# Substitutions in a minibinder designed against a Lactococcus nuclear transport factor 2 family protein

The starting design is a 65-residue minibinder that rests two helices against a nuclear transport factor 2 family protein from Lactococcus. All structures and effects on binding described here are computed predictions, not measurements.

Target sequence: MEDAKKIIILYKDLNDWMVSKQTARLGRLFTEEAYLKHMTGYIQPITEWLEQIDSGEIKYFESTEENVKVLEINNHSAKLLGKNQVKAQVWGSMWSGGLQQIYHFVKINDVWRITGSEASSY

Starting binder sequence: SDNLSKEEKEEIKAILRMIMAKILEMMEELDEMKDEIPEEEKKKLKKILRRPLVKNFIMIMKLSQ

A model of the two together, with the target as the first chain:
């Protein structure tokens, strides 16, 4: 399977597992030192993010893909832009709207893993 | 509220962004205080700071509609 297609499938699985709270599966998609930069600007370690999904401090109710695009890709790294319509409750507040994320990937032992992301609204 | 001018909305959003920037700075300062406060207290303070952070963001988004 072409690497660009693998990255797109990984993005789709990521969003499905956020909604279904599959935190073990989510954890395997990321490097251990991965980060998520939220729309608020808070830079969250992946382990904290997974704990908060488990506890319900972060809840993803719906995520509908609107667009996904591989921006850059080579033999060892990739960058993907995703746009989803999301309904979530984050740190006690409801949010519904367009979530744009840039995801950074590395290829380690022939497996793609996320090193971080930056979110904004669209 | 519903009768705010475009200019008034932009002024309020700028203030909210300044508050958010200060909250983010405080969270960074907490992370840099490795030996000065226990990790449990650091977690507690960051949890307190996350609520106004997200509330200000949501207000900015509402004013932008």
């Amino acid at each position: 399977m072409e690497d660009a297609k693998k990255i797109i499938i990984l993005y789709k699985d990521l969003n499905d597992w956020m909604v279904s709270k599959q935190t073990a599966r989510l954890g395997r998609l990321f490097t251990e030192e991965a980060y998520l930069k939220h729309m608020t600007g808070y830079i969250q370690p992946i382990t904290e993010w997974l704990e908060q999904i488990d506890s319900g401090e972060i809840k993803y109710f719906e995520s509908t893909e609107e667009n996904v695009k591989v921006l850059e890709i080579n033999n060892h790294s990739a960058k993907l832009l995703g746009k989803n319509q999301v309904k979530a409750q984050v740190w006690g507040s409801m949010w519904s709207g367009g979530l744009q994320q840039i995801y950074h990937f590395v290829k380690i032992n022939d497996v793609w893993r996320i090193t971080g992301s930056e979110a904004s609204s669209y | 509220s519903d009768n705010l001018s475009k200019e008034e909305k932009e002024e309020i959003k700028a203030i909210l962004r300044m508050i958010m920037a200060k909250i983010l700075e405080m969270m960074e300062e907490l992370d840099e205080m490795k030996d000065e406060i226990p990790e449990e207290e650091k977690k507690k303070l960051k949890k307190i700071l996350r609520r106004p952070l997200v509330k200000n963001f949501i207000m900015i988004m509402k004013l932008s509609q």

On helix 1 of the binder, Met20, Leu24 and Met27 cover the target's Thr40, Gly41 and Tyr42. Helix 2 supplies the remaining contacts: Lys46 lies against target Tyr42, Arg50 against Trp91, Leu53 against Thr40, Val54 against Trp91 and Ser93, Phe57 against Met39 and Thr40, and Met61 against Ser121. Each variant is made from the best design so far, called the incumbent, and compared with it.

## 1. Met61Glu

For the Met61Glu variant, predicted binding to the target improves. Met61, near the end of binder helix 2, only rests against target Ser121. Glutamate hydrogen-bonds to both Ser121 and Trp95 of the target and also packs against Trp95. A carboxylate suits the hydroxyl and indole donors here, and engaging the tryptophan may account for the gain. This variant becomes the incumbent.

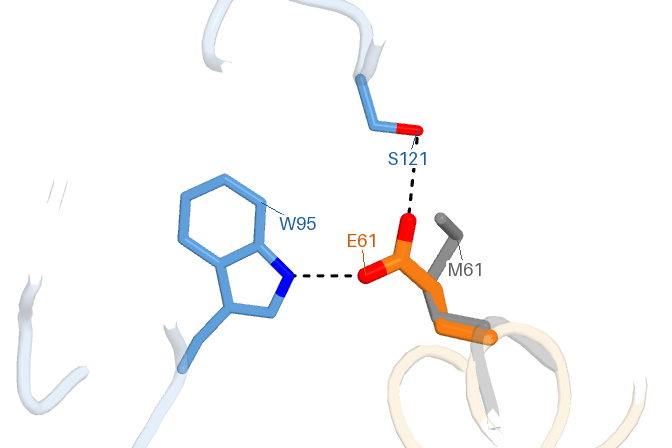
Met61Glu beside target Trp95 and Ser121, with the old side chain gray, the new one orange and target residues blue. Each close-up shows one of several predicted models, with close polar atoms joined by dashes; the description keeps to bonds found in a majority of the models.

## 2. Ile58Asp

Predicted affinity after Ile58Asp stands far below that of the incumbent. In the incumbent, Ile58 on helix 2 lies against target Ser93. Aspartate forms a hydrogen bond with that serine, but binder Glu61 loses its bond to target Ser121. The new bond probably cannot repay the cost of replacing a nonpolar surface with a partly buried charge. Ile58 is retained.

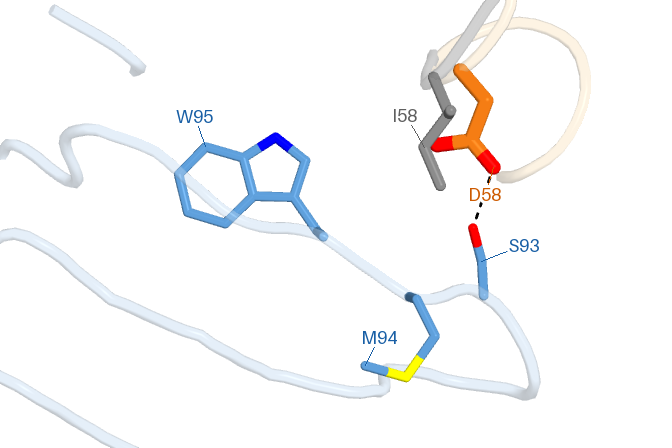
Ile58Asp with target Ser93, Met94 and Trp95.

## 3. Arg51Lys

If Arg51Lys is made, binding to the target is expected to be poorer. Both side chains at this helix 2 position only graze target Trp91, and both are positively charged. The contacts do not explain the decline, and Arg51 stays.

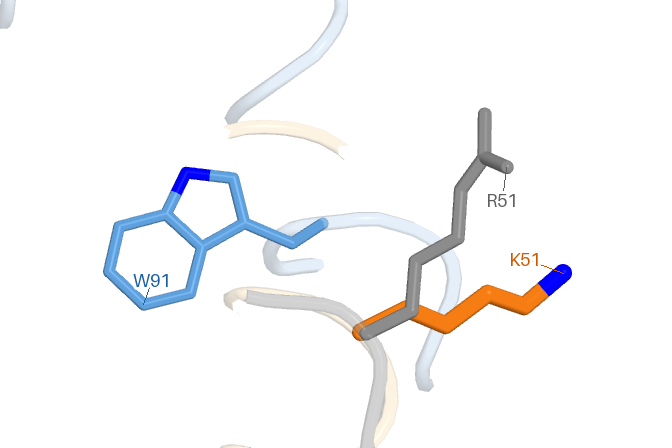
Arg51Lys next to target Trp91.

## 4. Ile58Asn

For the Ile58Asn variant, computed binding deteriorates sharply. Isoleucine packs against target Ser93, whereas the asparagine variant cannot be placed reliably on the target, so its contacts are uncertain. Because asparagine is neutral, charge alone is unlikely to explain the aspartate result; the loss of a hydrophobic side chain is common to both. The incumbent is unchanged.

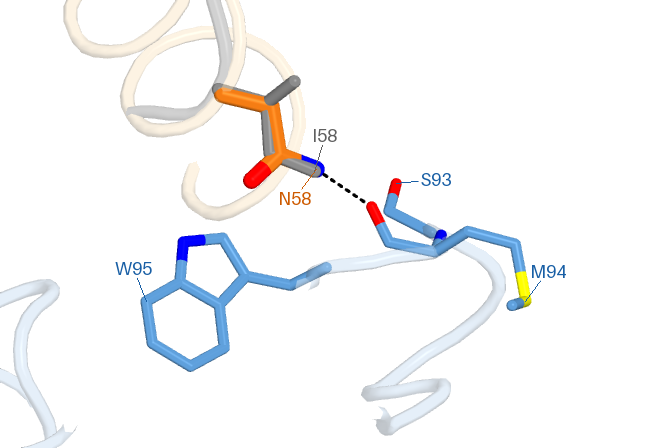
Ile58Asn with target Ser93, Met94 and Trp95.

## 5. Arg50Ala

Modelled affinity after Arg50Ala is about level with that of the incumbent. In the incumbent, Arg50 on helix 2 packs against target Tyr42 and Trp91 and forms a salt bridge with Glu48. Alanine keeps only the Trp91 contact. However, binder Lys46 now pairs with target Glu48, and binder Lys43 with target Glu51, which may offset the loss. The substitution is not carried forward.

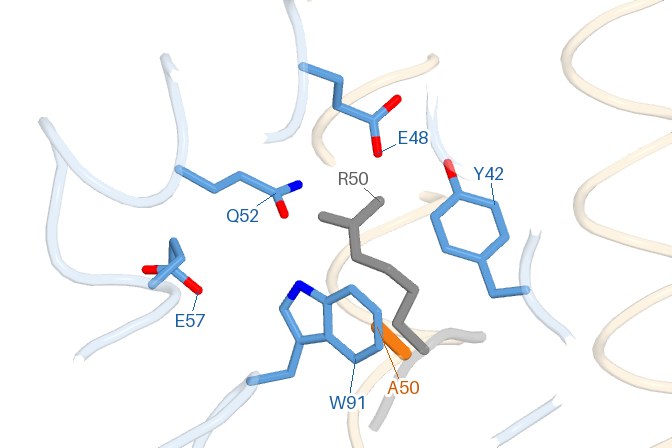
Arg50Ala among target Tyr42, Glu48, Gln52, Glu57 and Trp91.

## 6. Pro52Leu

If Pro52Leu is made, binding is predicted to be better. Neither residue makes a lasting contact with the target. Elsewhere, binder Arg51 settles against target Trp91, while binder Lys46 loses its packing on target Tyr42. Proline lacks the amide hydrogen needed for regular helical hydrogen bonding, so leucine may act indirectly by steadying helix 2. The new incumbent carries Met61Glu/Pro52Leu.

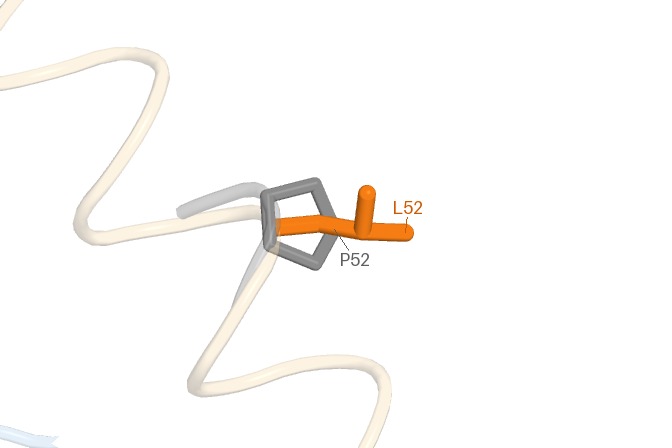
Pro52Leu, with no target residue near enough to be drawn.

## 7. Ile58Arg

For the Ile58Arg variant, predicted binding weakens greatly. In the present incumbent, Ile58 only brushes target Ser93 and Met94. Arginine reaches target Trp95, but binder Glu61 stops packing against that ring. Acidic, neutral polar and basic replacements have now each fared badly, suggesting that this position needs a compact nonpolar residue despite its light contacts. Ile58 remains.

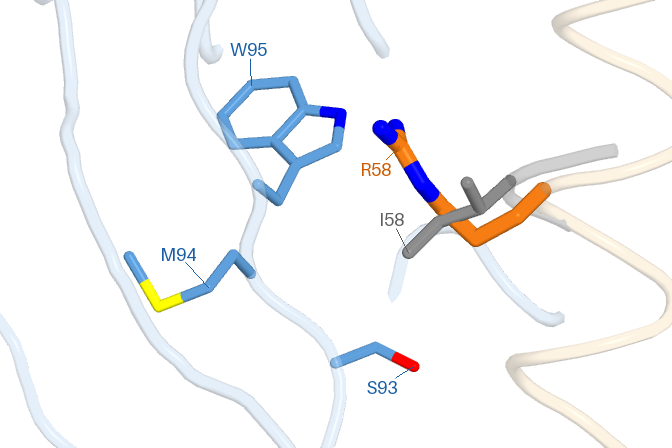
Ile58Arg with target Ser93, Met94 and Trp95.

## 8. Arg50Leu

Computed affinity after Arg50Leu rises above that of the incumbent. Leucine gives up the arginine's salt bridge to target Glu48 but keeps the packing against both Tyr42 and Trp91, and binder Lys46 gains a hydrogen bond to target Tyr42. Together with the alanine result, this suggests that a charge at position 50 is dispensable and that a nonpolar side chain reaching both rings serves better. The incumbent now carries Met61Glu/Pro52Leu/Arg50Leu.

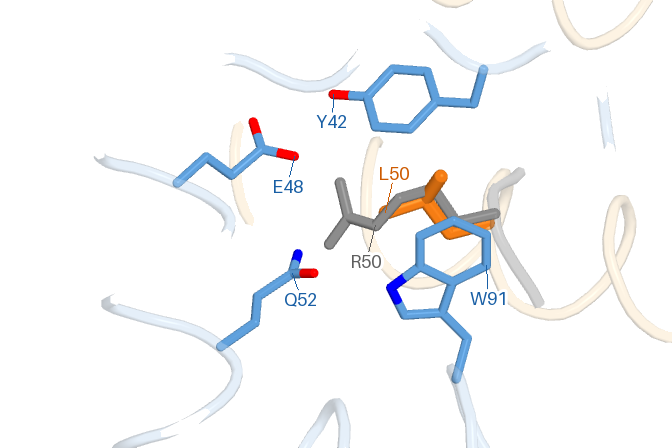
Arg50Leu among target Tyr42, Glu48, Gln52 and Trp91.

## 9. Phe57His

If Phe57His is made, binding is expected to be comparable. Histidine at this helix 2 position covers target Met39 and Thr40 just as phenylalanine does, although binder Ile58 loses a contact that it makes with target Trp95 in the incumbent. A smaller, more polar ring apparently serves as well on this target loop. With no clear gain, Phe57 is kept.

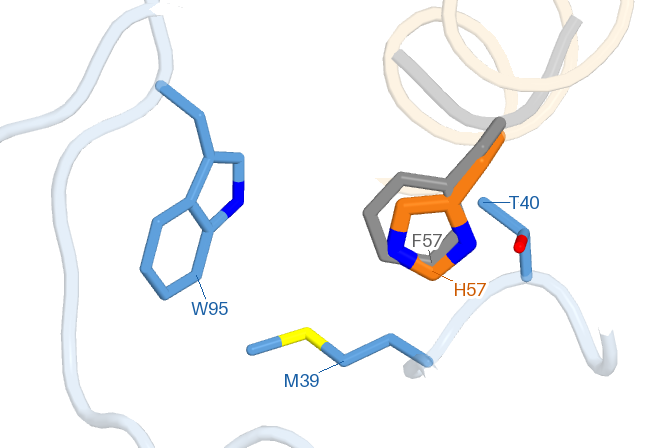
Phe57His with target Met39, Thr40 and Trp95.

## 10. Glu61Tyr

For the Glu61Tyr variant, predicted binding remains essentially unchanged. In the incumbent, Glu61 both hydrogen-bonds to and packs against target Trp95. Tyrosine loses the bond but packs against Trp95 and Ser121, so its broader surface may compensate. Glutamate and tyrosine both engage Trp95, which the original methionine does not, and this may matter more than charge. Glu61 stays.

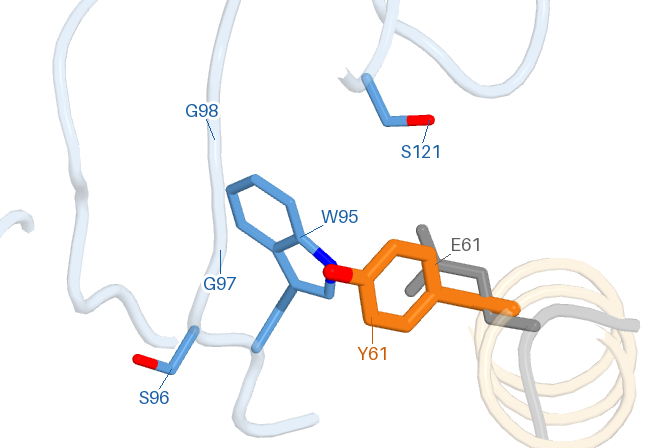
Glu61Tyr with target Trp95, Ser96, Gly97, Gly98 and Ser121.

## 11. Arg51Met

Modelled affinity after Arg51Met falls below that of the incumbent. Arginine skims target Trp91 and Gly92, whereas methionine packs against Trp91. Binder Lys46, Val54 and Phe57 gain packing on target Tyr42, Val90 and Trp95, respectively, but Val54 leaves target Ser93 and Glu61 no longer packs on Trp95. The binder may be seated less favorably. Since lysine also does worse, neither positive charge nor a long chain seems sufficient to replace Arg51, which is retained.

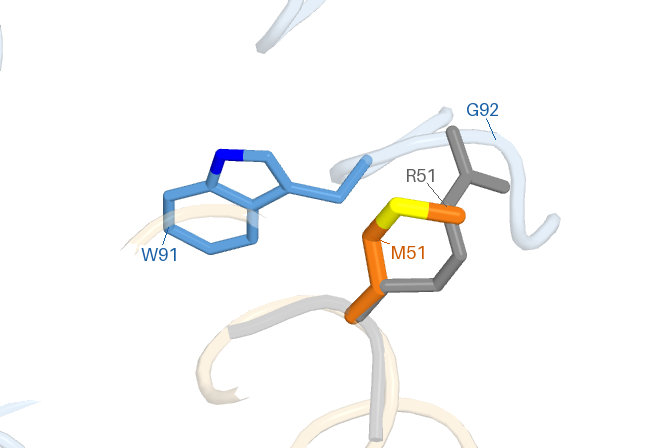
Arg51Met beside target Trp91 and Gly92.

## 12. Leu50Val

If Leu50Val is made, binding is predicted to be much poorer. Leucine spans target Tyr42 and Trp91, but the shorter valine reaches only Trp91. Binder Val54 also loses target Ser93, and binder Ile58 loses target Trp95. Short reach may be only part of the cause, because alanine also misses Tyr42 yet matches arginine. Valine's branching next to the backbone, which is unfavorable in helices, could add to the cost. Leu50 is kept.

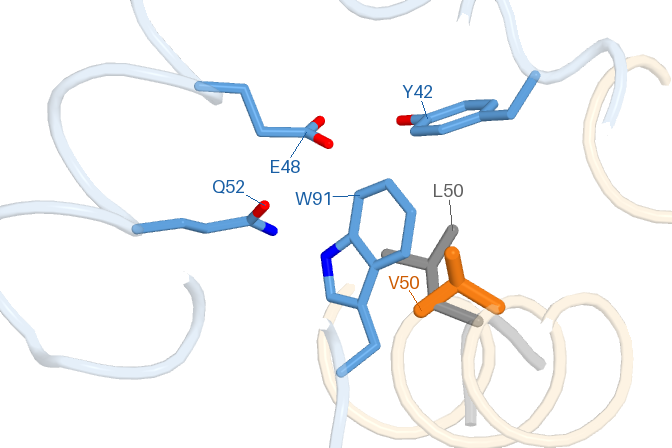
Leu50Val among target Tyr42, Glu48, Gln52 and Trp91.

## 13. Leu53Tyr

For the Leu53Tyr variant, computed binding deteriorates. Leu53, on helix 2, rests against target Thr40. Tyrosine keeps this contact, adds a hydrogen bond to the Thr40 backbone and reaches target Tyr42. However, binder Met20, Leu24 and Ile58 lose their contacts with target Thr40, Gly41 and Trp95, respectively. The bulky ring may make its own contacts by crowding helix 1 away from the target. The substitution is dropped.

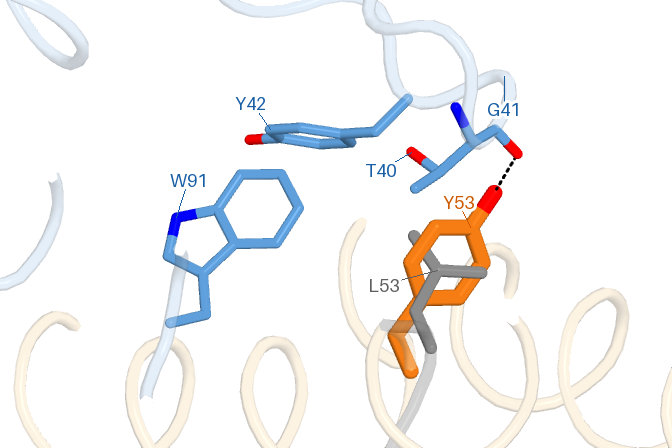
Leu53Tyr with target Thr40, Gly41, Tyr42 and Trp91.

## 14. Leu53Met

Predicted affinity after Leu53Met is lower than that of the incumbent. Methionine extends beyond leucine's contact with target Thr40 to touch Tyr42 and Trp91 as well. As with tyrosine, binder Met20 comes off target Thr40 and binder Ile58 off target Trp95. Both longer side chains thus seem to gain contacts at the expense of the surrounding fit. Leu53 remains.

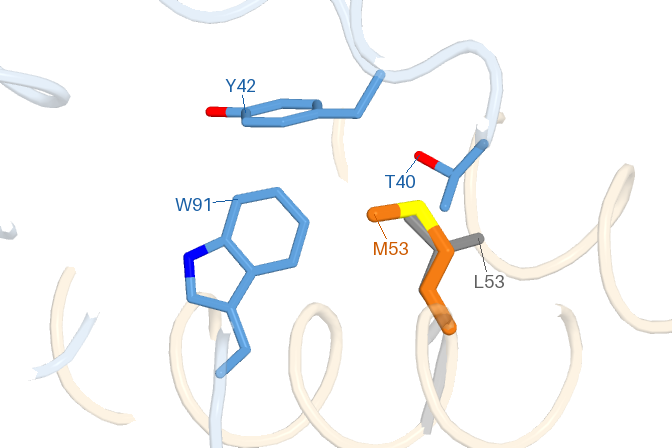
Leu53Met with target Thr40, Tyr42 and Trp91.

## 15. Lys55Arg

If Lys55Arg is made, binding is expected to be much the same. Either side chain at this helix 2 position makes only glancing contact with target Ser93, consistent with a peripheral site that accepts both basic residues. Binder Ile58 again loses target Trp95, so that loss alone need not weaken predicted binding. The incumbent keeps Lys55.

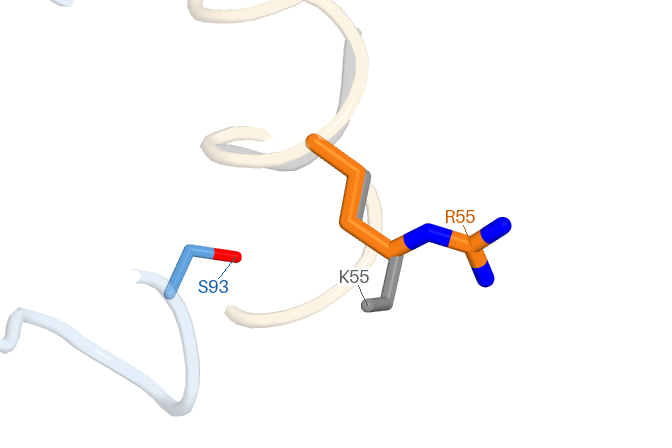
Lys55Arg next to target Ser93.

## 16. Leu50Phe

For the Leu50Phe variant, predicted binding deteriorates severely. Phenylalanine keeps leucine's contacts with target Tyr42 and Trp91 and adds Gln52, while binder Lys47 gains target Trp91. Farther along the helix, binder Val54 trades target Trp91 and Ser93 for Val90, and binder Glu61 loses its packing on target Trp95. The rigid ring is probably too bulky for this space and displaces helix 2. Leu50 is retained.

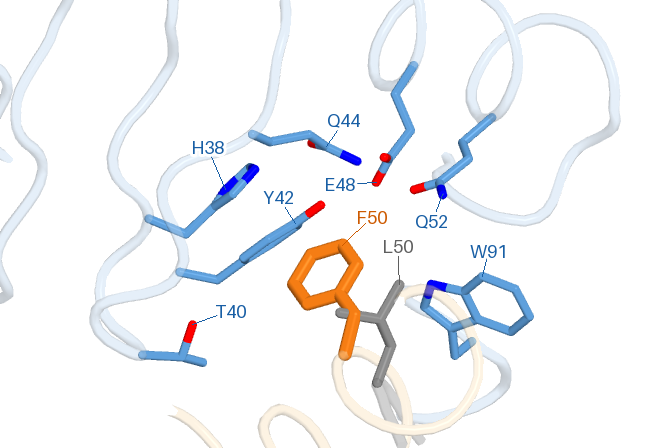
Leu50Phe among target His38, Thr40, Tyr42, Gln44, Glu48, Gln52 and Trp91.

## The resulting design and what the target favors

The best design overall is variant 8, carrying Arg50Leu/Pro52Leu/Met61Glu. Its predicted binding is far better than that of the starting design, and its interface is modelled with confidence.

Final binder sequence: SDNLSKEEKEEIKAILRMIMAKILEMMEELDEMKDEIPEEEKKKLKKILLRLLVKNFIMIEKLSQ

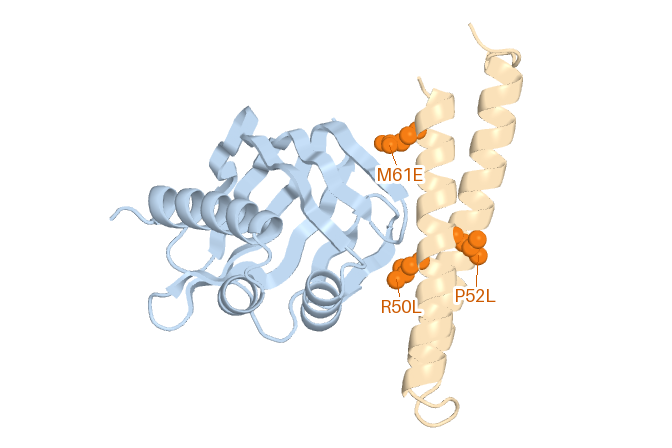
The whole final complex, with the target pale blue, the binder pale orange and the side chains that differ from the start as orange spheres.

The predictions favor a largely nonpolar binder face over the target's Met39 to Tyr42 stretch and Trp91. Binder Met20, Leu24 and Met27 cover target Thr40 to Tyr42 and Val54 covers Trp91 and Ser93, although these positions are not varied here. Leucine is the preferred residue of those tried at binder position 50, against target Tyr42 and Trp91, and at position 53, against Thr40. Position 57 accepts phenylalanine or histidine over target Met39 and Thr40.

Near target Trp95, the predictions favor isoleucine at binder position 58 and a residue that engages the indole at position 61, either glutamate or tyrosine. Around this core, binder Lys46 bonds to target Tyr42 and Glu48, and Lys47 rests on target Glu57. Arginine is preferred at position 51, either lysine or arginine serves at 55, and leucine in place of proline at 52 probably supports the helix.

The predictions disfavor polar or charged residues at binder position 58, valine or phenylalanine at 50, longer side chains at 53, and lysine or methionine at 51. An added contact or hydrogen bond appears to be of little value when it unseats neighboring residues.